Shaping a nanobody against a DUF7024 domain-containing protein

We began with a 115-residue nanobody that sat with its CDR2 across the strands of the target, a DUF7024 domain-containing protein from Mesorhizobium sp., while its CDR3 and framework reached the nearby loops.

The target: MALADEPEKFVRLTGFGAVESWGVWTDGELAMVEFEIAYGPAPTSLRLVLEPFLHAHRSEVAAELFINGTSIERRLFAARQDWKVALPPGSLLARHLTIGLRIENPASPRQLGLSSDERRLGLGLRLIELGG

The starting nanobody: EVQLVESGGGLVQAGESLRLSCAASGSISRFYAPGWYRQPPGKQREGVAAIASSGVPFYAESVKGRFAISKANAKNTVYLQMNSLRPEDTAVYYCKVGDDDNPYWGQGTQVTVSS

Backbone model:
């Protein structure tokens, strides 16, 4: 996973597959990245580099981004995108920040006859960065 | 090392409500990021709702506004309140706890919604 190695931040992944050299796939409809930031100023920006899992019958993946449970934007992914988001003031709640992704129609390579991979893939997370 | 006990499933009529419970025991340090999943007849298991460690809930689009996930930290229990049930909600419902590297699953509880 392409996260900065910063000691004041702790990151937890839920709803993703196994981490690979390039990043990690979402697995299923719901994925979360939780940050715990021990000290320092609250971040003001979020950057996501996301790549859709596409196949012969799907030329785009629809996903919705949430900050602390609040919907920010629904976006269509036909290719890798560099998604930059301004974080609202007060987004760091008790030193925690939760980034949610809802994938509308995740697809299994096994169900598609492409491989033995049973995960229901949506977006590949190549990079997630907090800035400020 | 974590044991999950699910309850609350059953047969109901469309429009009625059910409340599912999932109580965790054993190594309770693993009780984080609990979620509910379901497997409809003849389909793959799909995510329904999850709750972040901070308490922030997330829902699949098909259940948003009808289902509510909550947790009781003192009891290491996660709940799923299912309102306005539809025949399409018929499935075996599973709870899951733990991170993606060490997930723990319940045995499942059947929910059947008749029209």

Numbering runs sequentially along each chain, not by an antibody scheme. The binder's F58 lay on a largely nonpolar patch around target M32 and F66. Binder S53 hydrogen-bonded to target R12 and E34, and binder E61 formed a salt bridge with target R102. Every structure here came from a computer model, and every effect on binding was predicted from those structures, not measured. Each mutant was built on the best design so far, which I'll call the baseline.

1. Our first mutant was S53N/V56L, in CDR2. S53 had hydrogen-bonded to target R12 and E34, and V56 had rested against target N68. The complex bearing these substitutions was predicted to be far looser than the baseline's, and both were dropped. The model could not place the mutant reliably, so there were no contacts to explain the loss or pin it on either change.

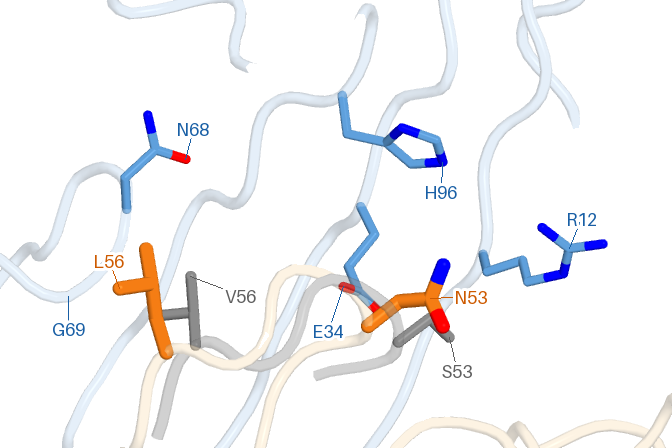
S53N/V56L near target R12, E34 and N68, with old side chains in gray, new ones in orange and target residues in blue. The close-ups each come from a single predicted structure, whose polar contacts are dashed; the discussion ignores those that don't recur across predictions.

2. Next came V56I/G98I. V56 had touched target N68, while G98, in CDR3, had no stable partner. For this binder, the pair was predicted to hinder binding severely, and the baseline stayed. No dependable binding position emerged. A branched side chain in place of glycine may have distorted CDR3, though this mutant did not separate the two changes.

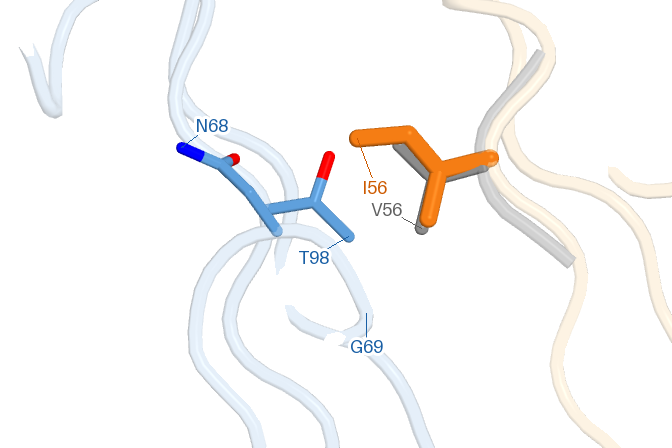
V56I beside target N68, G69 and T98.

3. D100S changed a CDR3 aspartate that had lain along target T14, G15 and F16, hydrogen-bonding to the backbone of the last two. With D100S in place, predicted binding was about the same as the baseline's, so aspartate stayed. Serine kept those bonds and added others to target L13, and a few contacts appeared elsewhere. Apparently either side chain could serve this exposed backbone.

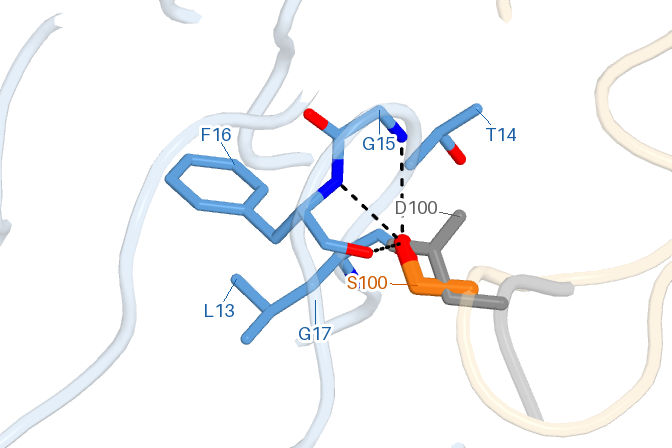
D100S beside target L13 through G17.

4. A52S added a hydroxyl to a CDR2 residue that had leaned on target E34. Incorporating it was predicted to boost affinity, and this became the baseline. S52 touched target M32 as well as E34, while binder S54 and V56 picked up target H96 and T98, respectively. A small polar side chain probably suited this border between nonpolar and charged surface, helping the loop settle.

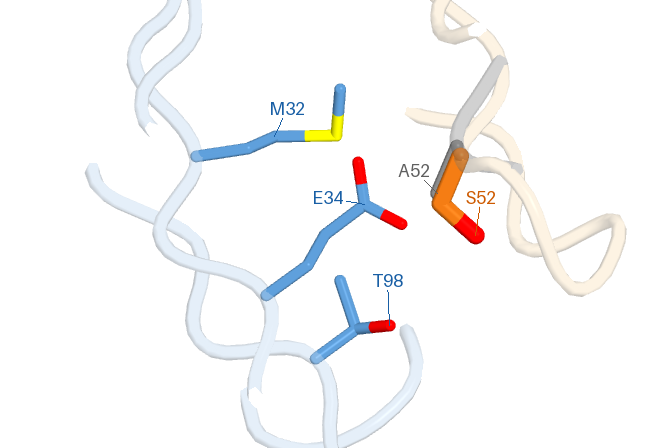
A52S among target M32, E34 and T98.

5. Then came S53Y/S54T/D100S. S53 had bonded to target R12 and E34, S54 had touched target H96, and D100 had lain along target T14 through F16. Swapping in all three was expected to leave an about equally good binder, and none was kept. Y53 lost the side-chain bonds but retained a backbone bond to target E34 and joined T54 against target H96. S100 again bonded to the target's backbone. The serine's hydroxyl at 53 thus seemed replaceable, perhaps because new packing compensated.

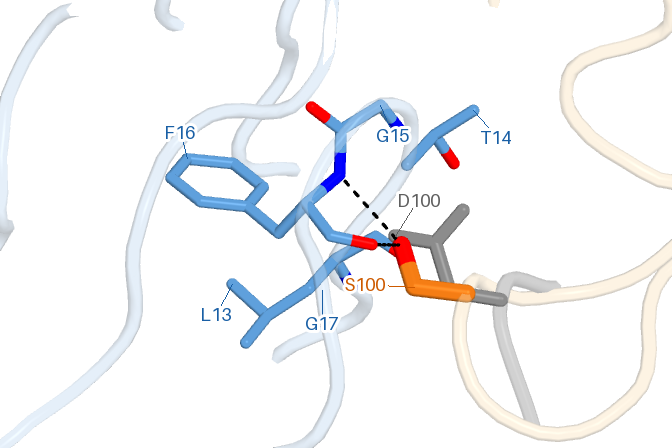
D100S alongside target L13, G15 and F16.

6. Y32G/D100N altered a CDR1 tyrosine that had rested on target R12, and the aspartate beside target T14 through F16. Once both were in the sequence, computed affinity was higher, and they were carried forward. G32 only grazed the target, but its neighbour A33 gained contact with target M32. N100 packed against target L13 and F16 and bonded to the target backbone at L13, F16 and G17. Removing the ring may have let CDR1 settle closer, although the credit belonged to the pair.

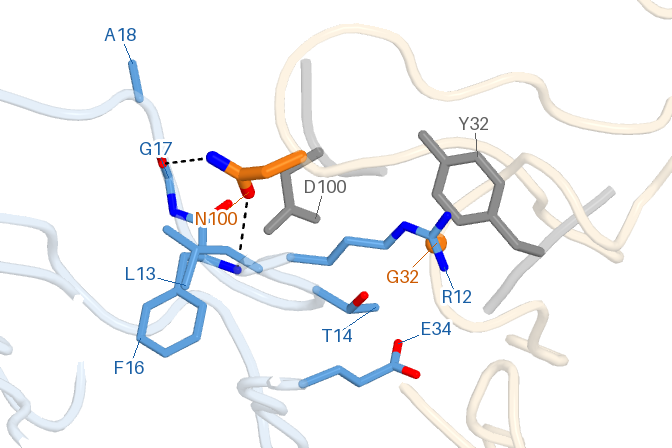
Y32G/D100N with target R12, L13, F16, G17 and E34.

7. F58I replaced the CDR2 ring that by now covered target L30, M32, F66, G100, L101 and R102. The complex bearing F58I was predicted to be tighter than the baseline's, and the mutant took its place. Isoleucine kept all those partners except R102. Elsewhere, binder A33 lost its packing with target M32, and binder N100 with target L13. The contacts alone did not explain the gain, but a smaller aliphatic group may have fitted this patch more comfortably.

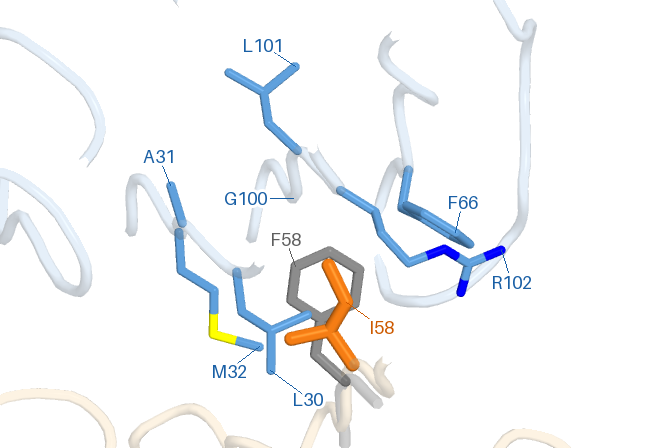
F58I against target L30, M32, F66 and G100 through R102.

8. In A50V/I58L/D101E, A50 had only brushed target L30 and M32, I58 had occupied the same nonpolar patch, and D101 had skimmed target A18. For this binder, the combination was predicted to help binding, and all three entered the baseline. V50 now packed against target L30 and M32, L58 held target L30, F66 and G100, and E101 had no lasting contact. Valine plausibly filled space that alanine had left, but no substitution was tested alone.

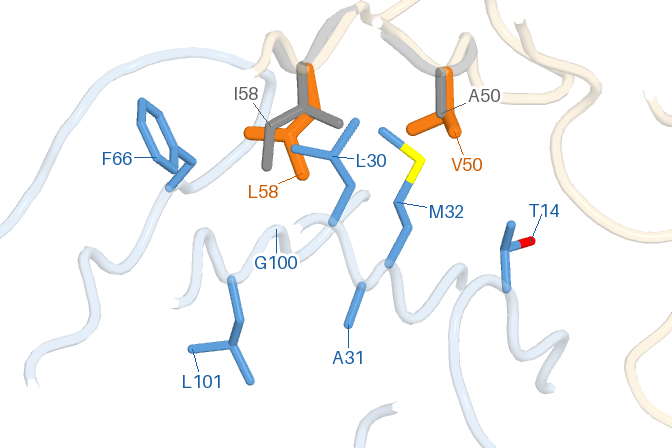
A50V/I58L with target L30, M32, F66 and G100.

9. N100E put a longer, charged side chain where asparagine had touched target L13 and F16 and bonded to the backbone of target G17. With N100E in place, modelled binding roughly matched the baseline's, and asparagine stayed. Glutamate still touched target F16 and bonded to the backbone of target G15 instead. This loop seemed to offer several comparable ways to hydrogen-bond.

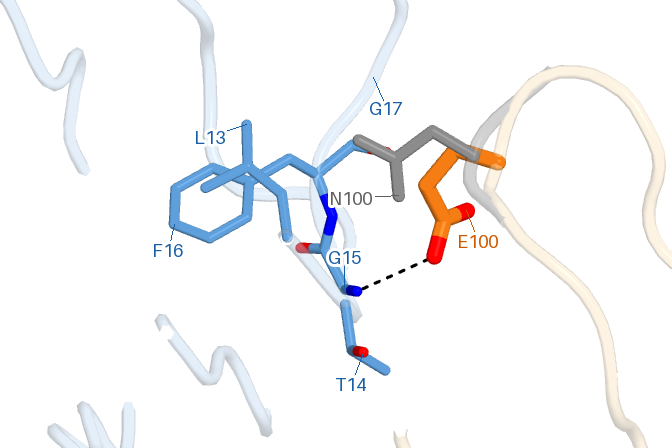
N100E beside target L13 through G17.

10. S54A removed the hydroxyl from a CDR2 serine that had sat against target H96. Incorporating it was not expected to alter affinity appreciably, so the baseline stood. Alanine kept that contact, and binder S52 gained a hydrogen bond to target T98. The hydroxyl at 54 probably contributed little.

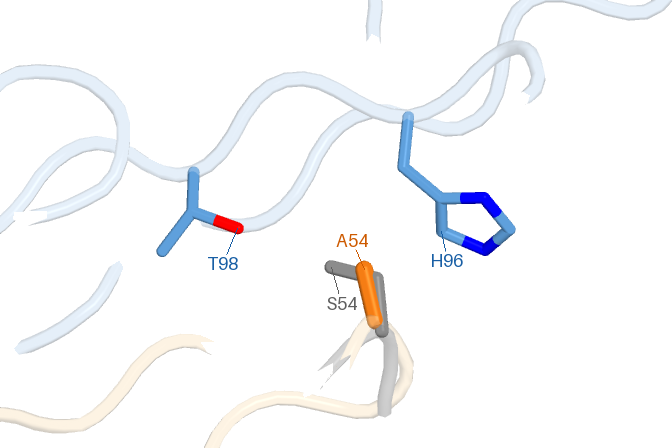
S54A near target H96 and T98.

11. F31D/Y59K/N100G spanned all three CDRs. F31 had grazed target R12, Y59 had bonded through its backbone to target R102, and N100 had engaged target L13, F16 and G17. Swapping these in left a binder predicted to be about as good, and they were not retained. D31 just reached target L13, and K59 kept the backbone bond. The binder's G100 had no steady partner, but its neighbour D99 picked up target T14 and the G15 backbone, which may have offset the loss.

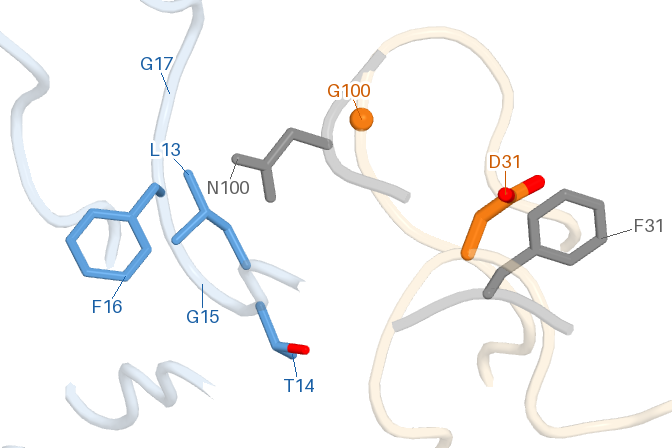
F31D/N100G with target L13 through G17.

12. V56I then came on its own, lengthening a valine that lay against target N68 and T98. Once it was in the sequence, predicted affinity was essentially unchanged, and valine stayed. Isoleucine touched the same two residues, suggesting room for an extra carbon but no reward. That pointed toward G98I as the trouble in the second mutant, although the baseline had since changed.

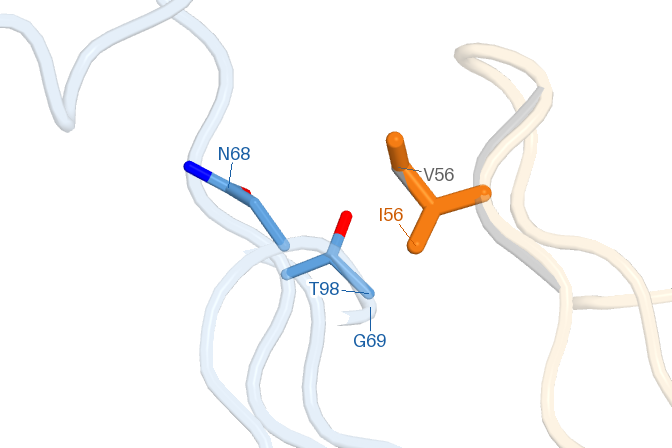
V56I next to target N68, G69 and T98.

13. S52G/S54T/Y59F lay within CDR2. S52 had touched target M32, E34 and T98, S54 had met target H96, and Y59 had bonded to target R102. The resulting complex was predicted to be about as tight as the baseline's, and we moved on without it. G52 made only glancing contact, T54 and F59 kept their partners, and binder N100 lost its bond to target G17. A backbone bond at 59 would need no particular side chain, but the contacts did not explain why the losses cost so little.

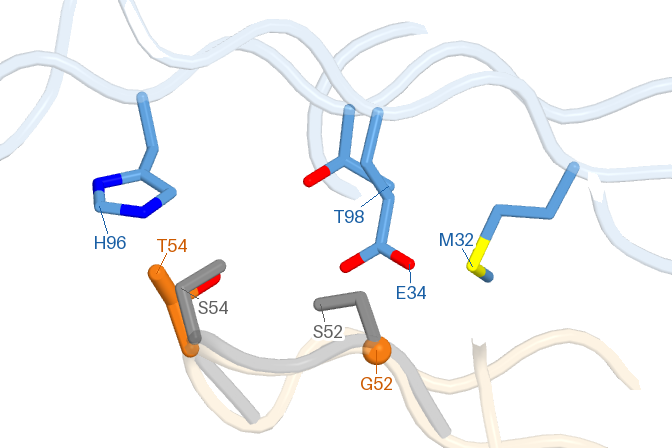
S52G/S54T with target M32, E34, H96 and T98.

14. In V50D/L58V/Y59T, V50 had covered target L30 and M32, L58 had touched target L30, F66 and G100, and Y59 had bonded to target R102. For this binder, the set was predicted to hinder binding greatly, and it was dropped. The model found no trustworthy arrangement. Burying aspartate's charge against leucine and methionine was a likely cause, though the other substitutions may have contributed.

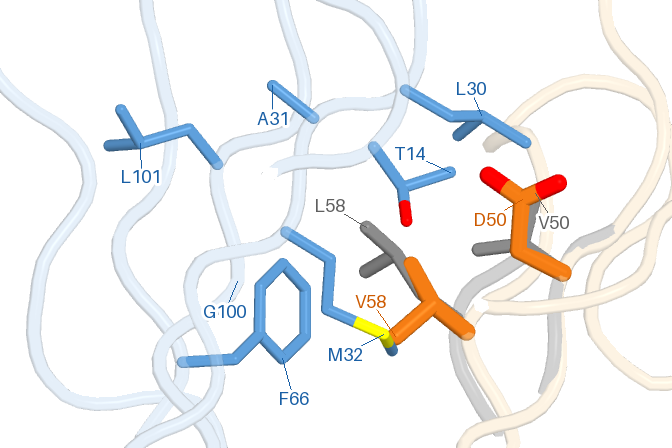
V50D/L58V laid onto the baseline's pose, with target L30, M32, F66 and G100.

15. S52R/L58F/N100D changed the serine against target M32, E34 and T98, the leucine on target L30, F66 and G100, and the asparagine by target L13, F16 and G17. With these in place, predicted binding was far weaker than the baseline's, and none was kept. The new contacts could not be modelled with confidence. Earlier designs had docked with F58 and D100, so suspicion fell on arginine crowding position 52, though the restored ring might also have crowded binder V50.

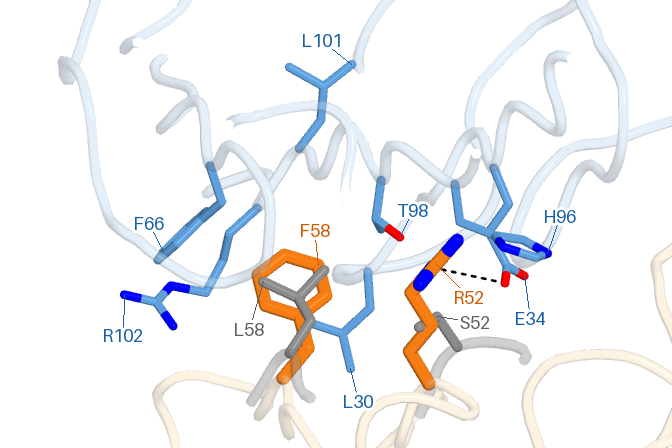
S52R/L58F with target L30, E34, F66 and T98.

The best design overall was the eighth mutant, carrying Y32G/A50V/A52S/F58L/D100N/D101E relative to the start. It was predicted to bind far better than the starting nanobody, with a confidently modelled interface.

Its sequence: EVQLVESGGGLVQAGESLRLSCAASGSISRFGAPGWYRQPPGKQREGVAVISSSGVPLYAESVKGRFAISKANAKNTVYLQMNSLRPEDTAVYYCKVGDNENPYWGQGTQVTVSS

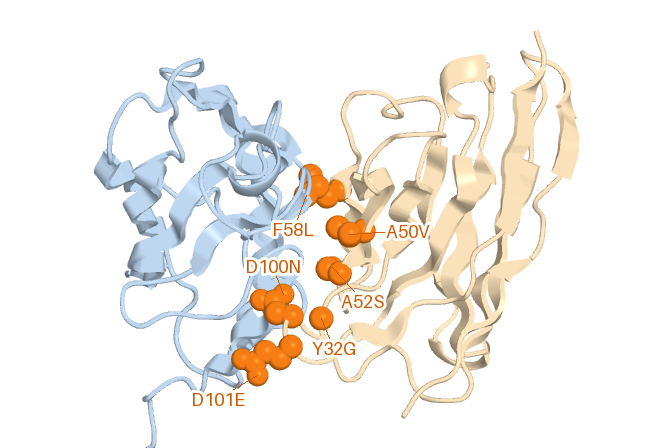
The whole final complex, with the target in pale blue, the binder in pale orange and side chains that differ from the start as orange spheres.

So what does this target want? The predictions favored aliphatic side chains at binder positions 50 and 58, covering target L30, M32, F66 and G100, and a small residue at 52. The clearest evidence was for isoleucine over phenylalanine at 58 and serine over alanine at 52. V50 and L58 were favored as part of a group, as were G32 and N100.

Around that core, the modelled interface relied on binder S53 bonding to target E34, binder E61 pairing with target R102, and backbone bonds from binder 33, 45, 47 and 59. Binder positions 54, 59 and 100 accepted several side chains, and 56 took valine or isoleucine. The predictions argued against a charge at 50, a bulky residue at 52, a large replacement for binder G98, and the S53N/V56L pair, though each warning came from a mutant with more than one substitution.